# Replacements in a minibinder against HesB

The target is the Fe-S cluster assembly protein HesB from Paenibacillus.

Target sequence: MNLAIMEINLGGAVMNLRITETAVSCLKQEWGFTDGDYIRVYVRYASGGSEAYALGILREKPENNDQIIQMSSGGFFIYMKQSDLWFLEERNLTIDAKGEDLLFLIE

Starting binder sequence: MKDEKIMALLIQMAISGNIEKLKEVIQELKKEDSPQYEQVKKMKKQFLEWLEENEEDLTEEEAKEGFIFMLKKLKRIIERQ

The two are predicted to dock like this:
Amino acid sequence: MNLAIMEINLGGAVMNLRITETAVSCLKQEWGFTDGDYIRVYVRYASGGSEAYALGILREKPENNDQIIQMSSGGFFIYMKQSDLWFLEERNLTIDAKGEDLLFLIE
Amino acid sequence: MKDEKIMALLIQMAISGNIEKLKEVIQELKKEDSPQYEQVKKMKKQFLEWLEENEEDLTEEEAKEGFIFMLKKLKRIIERQ
Repeated sequence: MNLAIMEINLGGAVMNLRITETAVSCLKQEWGFTDGDYIRVYVRYASGGSEAYALGILREKPENNDQIIQMSSGGFFIYMKQSDLWFLEERNLTIDAKGEDLLFLIE
Repeated sequence: MKDEKIMALLIQMAISGNIEKLKEVIQELKKEDSPQYEQVKKMKKQFLEWLEENEEDLTEEEAKEGFIFMLKKLKRIIERQ
């Protein structure tokens, strides 16, 4: 049974959070995630990267009062807190993968 | 000239590292009836919430880099039309 994809309306802009099948497989096979895991996408300091800040992931459940955007895929609950959304500039996020690495595509 | 004045304010913010100068950018966007006003206002709120949640995990220099990084995104938003 496929879960319904939910879109969250943020003040007249619709932001979509998507994940590719390649990224789902990467999370299970390379990162050790399992069904039922909550995956938070968040803004982190990127030591040694080309830019000072980047997106990362955490295995973390949202708190009851958190305002989030979310989707379900591959047995995961994938979300961002509203406080991280400034990074997306109201654009869409696609989580993809190449090899063992996740790719965060903002479009 | 909205682009020139807004760019001057952004440069001042980058030099000072002072998020409070963002209030002046928002007021200028509102004064000029800019279509980016609501987006910039929302982004300020989100960024301040992010700082509150993360500042204890960052050194002062890392937080300053975050402020500068946010200003670069703000510049892109303002230049987008």

All structures and outcomes described here are computed predictions, not laboratory measurements.

## 1. F47P

Phe47, in binder helix 3, rests against target Trp86. Does F47P favour or disfavour binding?

It strongly disfavours predicted binding, and the starting design remains the incumbent. No reliable complex emerges, probably because proline, lacking a backbone amide hydrogen, disrupts the helix.

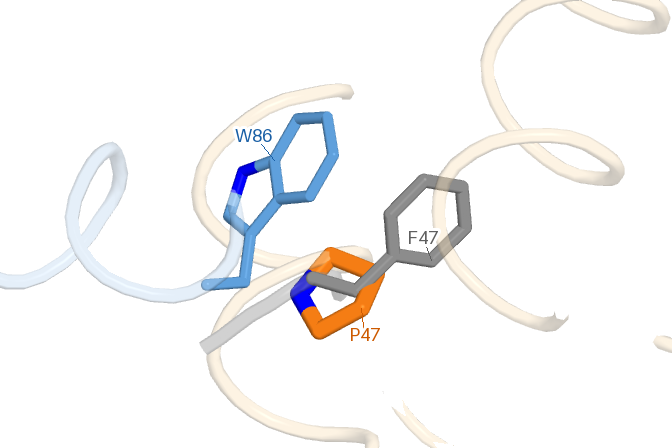
F47P beside target Trp86, with the old side chain gray, the new one orange and target residues blue. The close-ups each come from a single predicted structure, whose polar contacts are dashed; the text goes by what most predictions agree on, which may be fewer bonds.

## 2. M70S

Met70, in binder helix 4, also touches target Trp86. Is M70S good or bad for binding?

Very bad, by prediction. The mutant cannot be placed with confidence; small, polar serine probably leaves the tryptophan ring poorly covered.

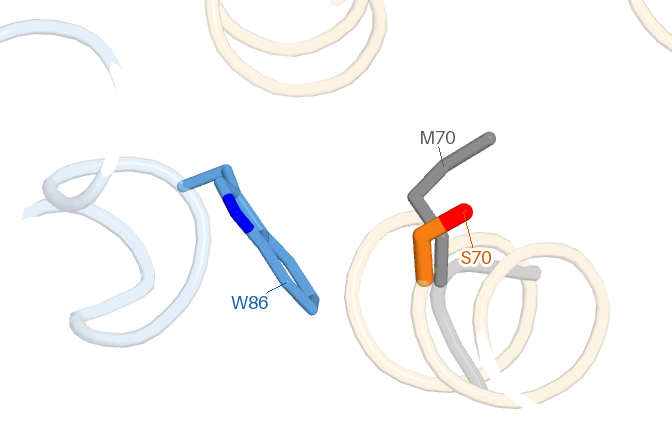
M70S beside target Trp86.

## 3. I15K and F47Y

Binder Ile15, in helix 1, has no lasting target contact, while Phe47 meets target Trp86. True or false: I15K with F47Y would boost affinity?

True, predicted affinity rises, and this mutant becomes the incumbent. Tyr47 keeps the aromatic contact while adding a hydroxyl, and Lys15 stays off the interface. The contacts do not explain the gain, and neither replacement can be credited alone.

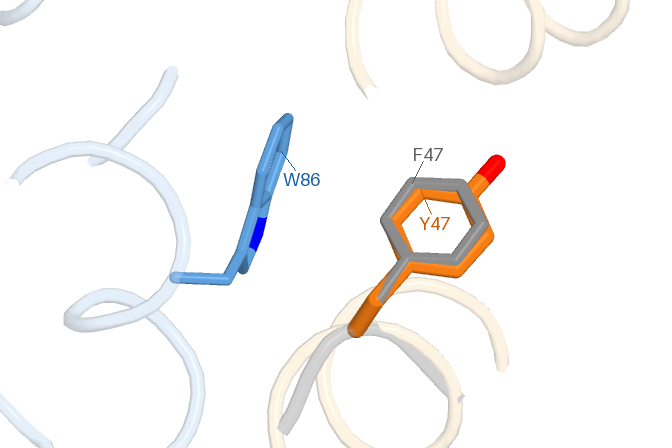
F47Y beside target Trp86.

## 4. E53D and K73R

Binder Glu53 (helix 3) forms a salt bridge with target Lys81 and a hydrogen bond with Ser83. Binder Lys73 (helix 4) lies against target Trp86, bonds to the Phe87 backbone and pairs with Glu89. Do E53D and K73R reduce the binder's hold?

Yes, the modelled hold is reduced. Arg73 preserves lysine's contacts, but Asp53 loses the salt bridge and only grazes target Ser83, against which binder Glu49 also stops packing. Aspartate's shorter reach is a plausible cause, though not isolated here.

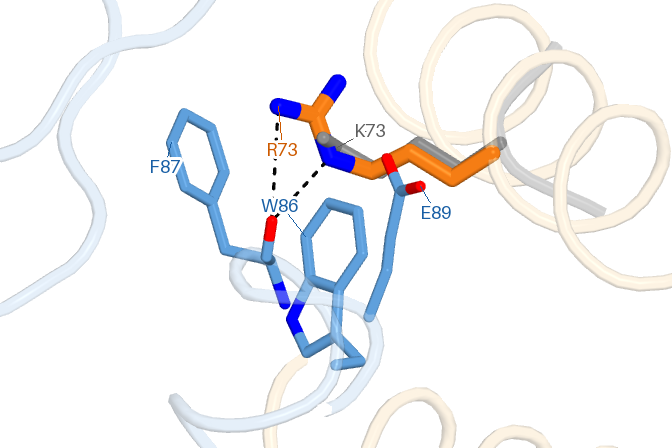
K73R with target Trp86, Phe87 and Glu89.

## 5. A63K

Ala63, in binder helix 4, just brushes target Tyr53. Does A63K leave binding better or worse than the incumbent's?

Better, the prediction says, so A63K joins the incumbent. Lys63 makes equally little contact, and binder Glu49 loses its packing against target Ser83, so the contacts offer no clear explanation.

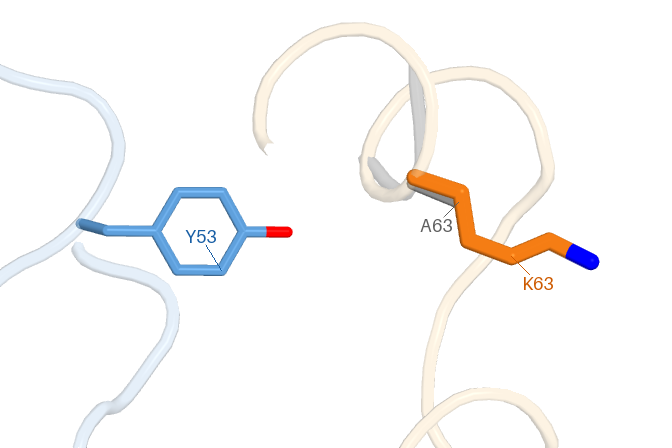
A63K near target Tyr53.

## 6. K42F and W50S

In helix 3, binder Lys42 pairs with target Glu90 and bonds to the target's Leu10 backbone. Binder Trp50 nestles among target Val43, Tyr53, Ser83 and Trp86. Do K42F and W50S favour or disfavour binding?

They heavily disfavour it in the model. No convincing bound arrangement remains. Losing the charge pair, the broad ring or both could be responsible.

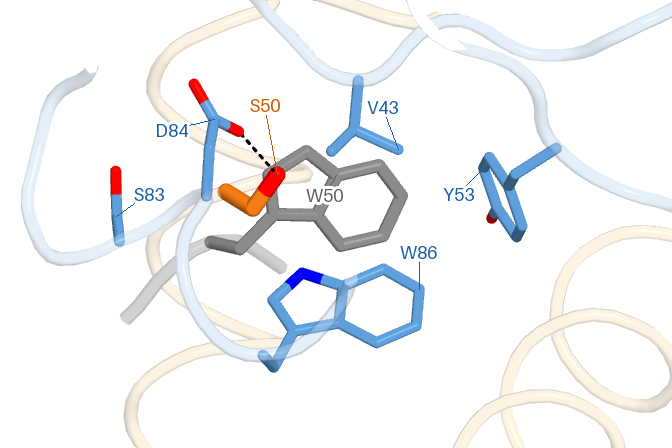
W50S among target Val43, Tyr53, Ser83, Asp84 and Trp86.

## 7. Y47I and E53R

Binder Tyr47 touches target Trp86, and binder Glu53 engages target Lys81 and Ser83. Are Y47I and E53R good or bad for binding?

Very bad, as computed, with no dependable placement on the target. Isoleucine gives up an aromatic ring, and arginine would face a like charge in target Lys81; either may contribute.

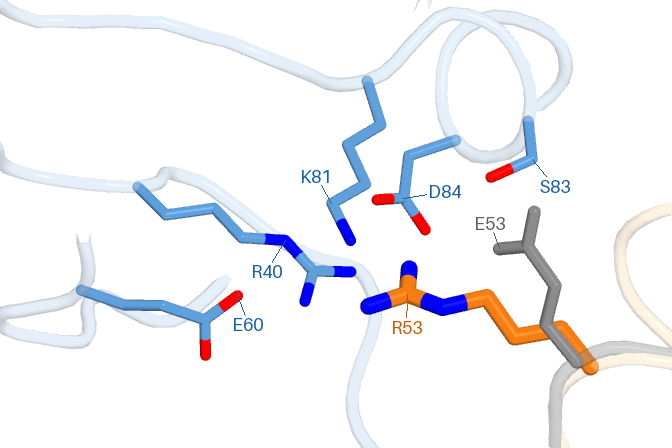
E53R with target residues including Lys81, Ser83 and Asp84.

## 8. F69W and R76Q

In helix 4, binder Phe69 contacts target Glu51, Tyr53, Trp86 and Phe87. Binder Arg76 pairs with target Glu89, close to the target's like-charged Arg91. True or false: F69W with R76Q would raise affinity?

False; predicted affinity falls sharply. The complex becomes uncertain, perhaps because extra bulk and a lost salt bridge arrive together.

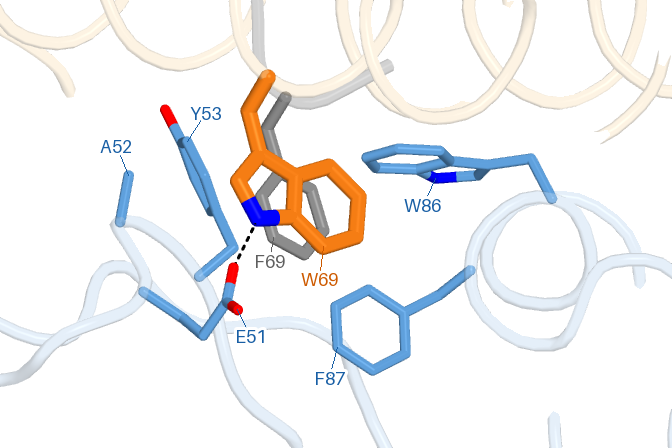
F69W among target Glu51, Ala52, Tyr53, Trp86 and Phe87.

## 9. L58R

Leu58, in a binder loop, skims target Tyr45 and Tyr53. Does L58R loosen the hold?

Yes, the expected hold weakens. Yet Arg58 gains a hydrogen bond to target Tyr53, binder Trp50 reaches target Asp84, and binder Arg76 no longer sits near target Arg91. These seemingly helpful changes leave the loss unexplained.

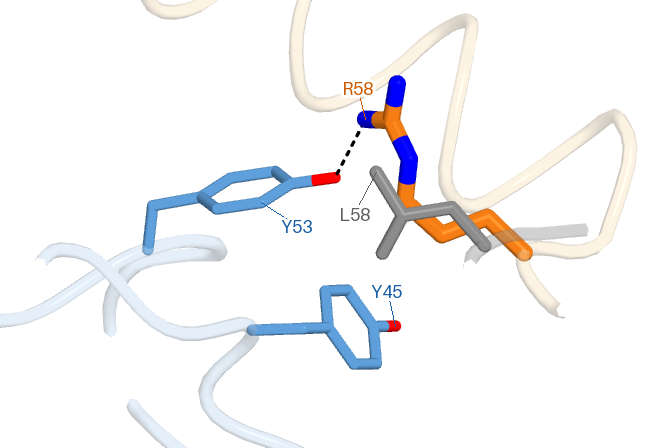
L58R near target Tyr45 and Tyr53.

## 10. K73H and Q81S

Binder Lys73 engages target Trp86, Phe87 and Glu89, while the binder's terminal Gln81 has no steady partner. Do K73H and Q81S leave binding better or worse?

Far worse than the incumbent's, by prediction. His73 touches the same residues but loses the backbone bond, and the salt bridge becomes a hydrogen bond. Short, mostly neutral histidine probably suits this acidic spot poorly, although Q81S may contribute.

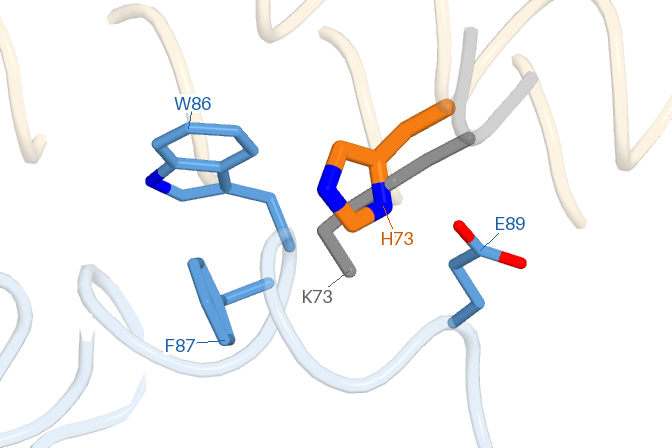
K73H with target Trp86, Phe87 and Glu89.

## 11. Q39V and E53V

Binder Gln39 (helix 3) touches target Glu90 and bonds to the Glu89 backbone; binder Glu53 holds target Lys81 and Ser83. Do Q39V and E53V favour or disfavour binding?

They disfavour modelled binding. Val39 keeps only the packing, and Val53 has no lasting contact. Valine's side chain offers neither hydrogen bonds nor charge, which could matter at either site.

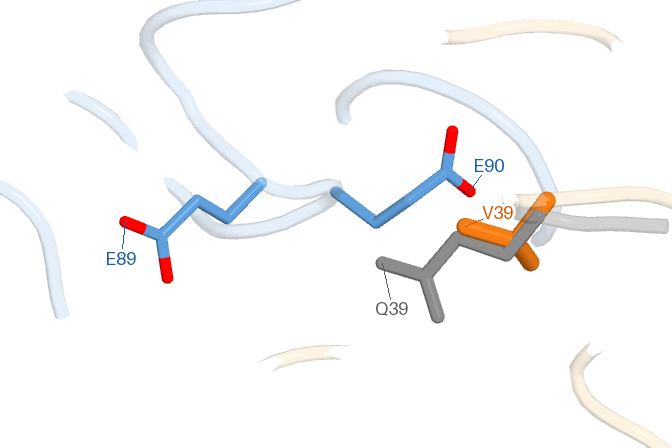
Q39V beside target Glu89 and Glu90.

## 12. F69W

Binder Phe69 sits against target Glu51, Tyr53, Trp86 and Phe87. Is F69W alone good or bad for binding?

Bad, in the prediction, though less so than with R76Q. Trp69 retains only target Glu51 and Tyr53, suggesting that the larger ring cannot settle beside target Trp86.

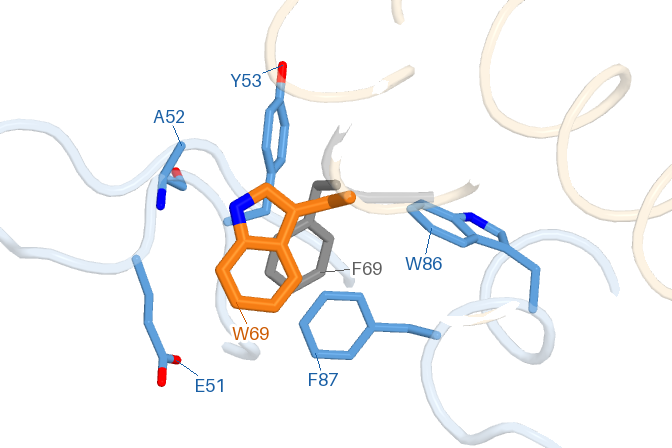
F69W with target Glu51, Ala52, Tyr53, Trp86 and Phe87.

## 13. F69I

The incumbent's Phe69 still spans target Glu51, Tyr53, Trp86 and Phe87. True or false: F69I would boost affinity?

True, computed affinity goes up, and F69I is carried forward. Ile69 fits against target Ala52, Tyr53 and Trp86. Elsewhere, binder Gln39 loses its hydrogen bond and binder Arg76 is no longer close to target Arg91. A ring seems unnecessary here: what phenylalanine and isoleucine share, and tryptophan lacks, is contact with target Trp86, and compact isoleucine may fit more easily.

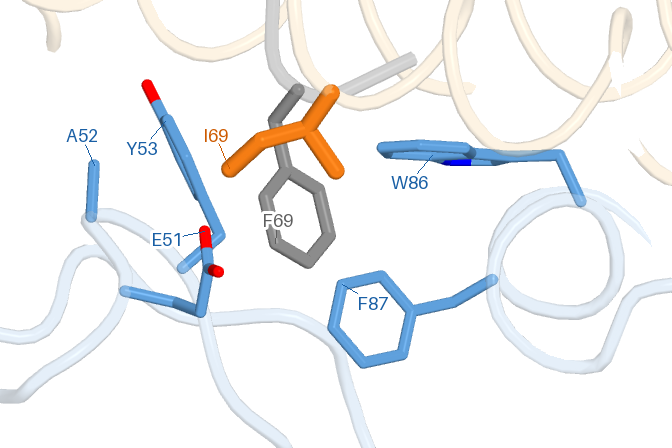
F69I among target Glu51, Ala52, Tyr53, Trp86 and Phe87.

## 14. W50V and K73Y

Binder Trp50 covers target Val43, Tyr53, Ser83 and Trp86; binder Lys73 meets target Trp86, Phe87 and Glu89. Do W50V and K73Y reduce the hold?

Yes, the predicted hold is greatly reduced, and no trustworthy complex results. Valine probably underfills tryptophan's space, while tyrosine cannot supply lysine's charge.

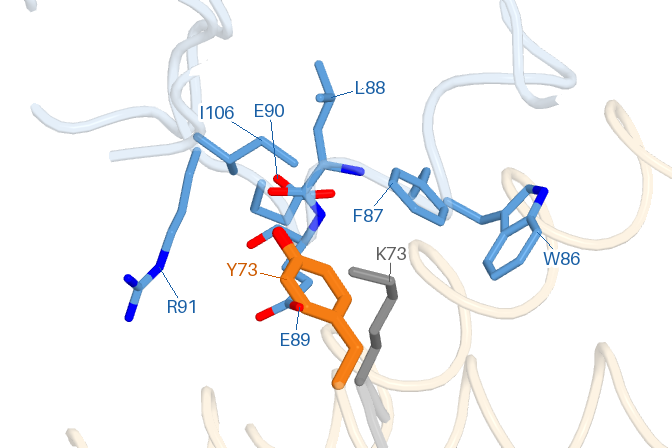
K73Y laid onto the earlier design's pose, with target residues including Trp86, Phe87 and Glu89.

## 15. M43N and Y47M

Met43 and Tyr47, a turn apart in binder helix 3, both press against target Trp86. Do M43N and Y47M leave binding better or worse?

Much worse, as modelled. Met47 still touches target Trp86, but binder Asn43 and Ile69 do not. New hydrogen bonds, from Asn43 to target Glu90 and binder Trp50 to target Asp84, apparently cannot make up for the lost nonpolar cover.

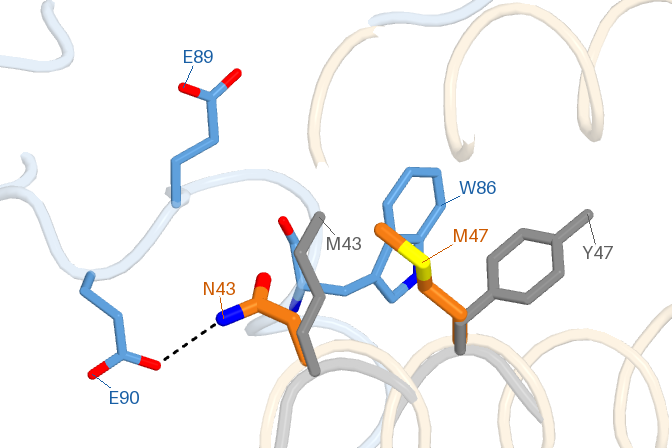
M43N and Y47M with target Trp86, Glu89 and Glu90.

## 16. R76F

Binder Arg76 forms a salt bridge with target Glu89. Does R76F favour or disfavour binding?

It disfavours predicted binding. Phe76 merely grazes target Glu89 and Arg91, suggesting that this charged loop is better served by an ion pair than by a nonpolar ring.

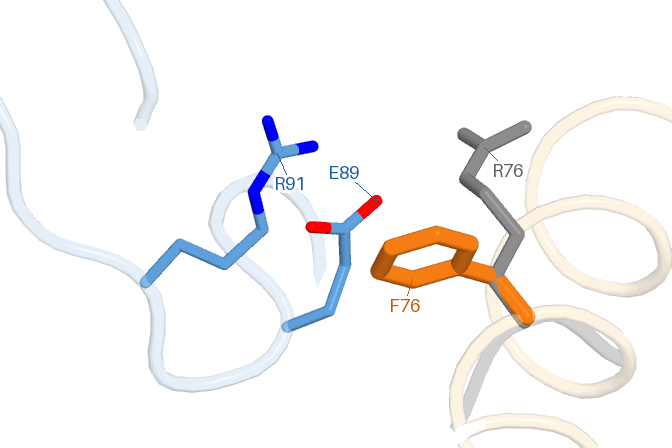
R76F near target Glu89 and Arg91.

## 17. W50L and E65Y

Binder Trp50 contacts target Val43, Tyr53, Ser83 and Trp86. Binder Glu65 (helix 4) hydrogen-bonds to target Tyr45 and touches Ala52. Are W50L and E65Y good or bad for binding?

Very bad, by prediction, leaving the binder's placement uncertain. Leucine may be too small despite being hydrophobic, but its effect cannot be separated from that of E65Y.

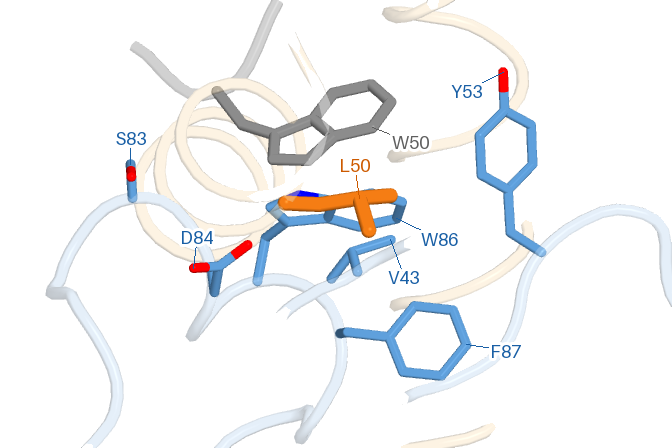
W50L laid onto the earlier design's pose, with target residues including Val43, Tyr53 and Trp86.

## 18. E49D

Glu49, in binder helix 3, lightly touches target Ser83. True or false: E49D would raise affinity?

False; expected affinity stays about level, and the incumbent stands. Asp49 keeps the charge and the glancing contact, so length probably matters little here.

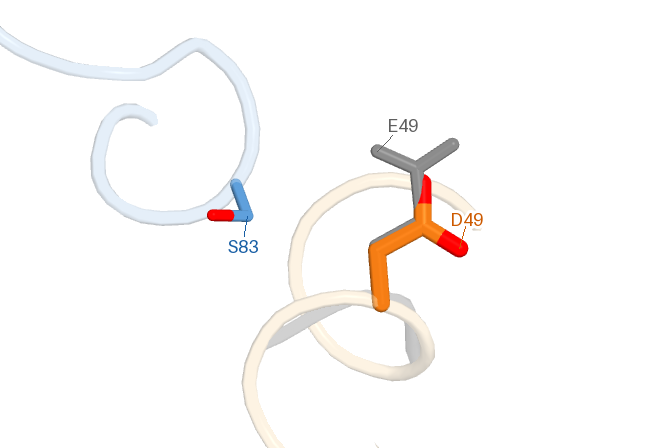
E49D near target Ser83.

## What HesB wants from a binder

The best design carries I15K, F47Y, A63K and F69I. Its interface is confidently modelled, and it is predicted to bind far better than the start.

Final sequence: MKDEKIMALLIQMAKSGNIEKLKEVIQELKKEDSPQYEQVKKMKKQYLEWLEENEEDLTEEEKKEGFIIMLKKLKRIIERQ

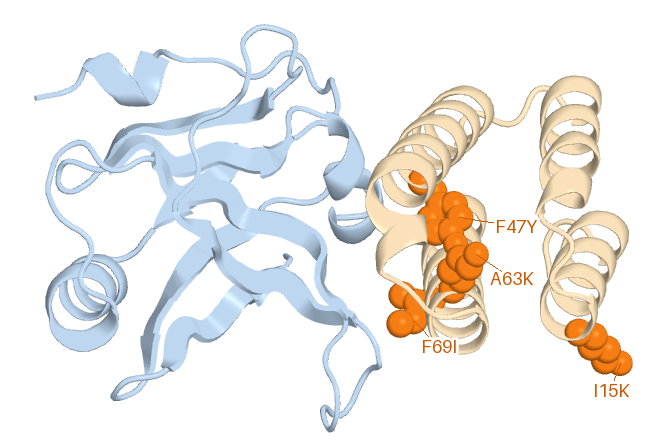
The final complex, with the target pale blue, the binder pale orange and side chains that differ from the start as orange spheres.

The predictions favour a nonpolar enclosure around target Trp86, built from binder Met43, Tyr47, Trp50, Ile69 and Met70. Position 69 does best with compact isoleucine. Every mutant lacking Trp50 fares far worse, though each carries a second replacement.

Around that core, they favour long, complementary charged side chains: binder Lys73 and Arg76 for target Glu89, binder Glu53 for target Lys81, and binder Lys42 for target Glu90. Of these, only Arg76 is tested alone.

They argue against proline within helix 3, small polar residues in the core, extra bulk at binder position 69, arginine at 58, and shortening or removing the paired charges.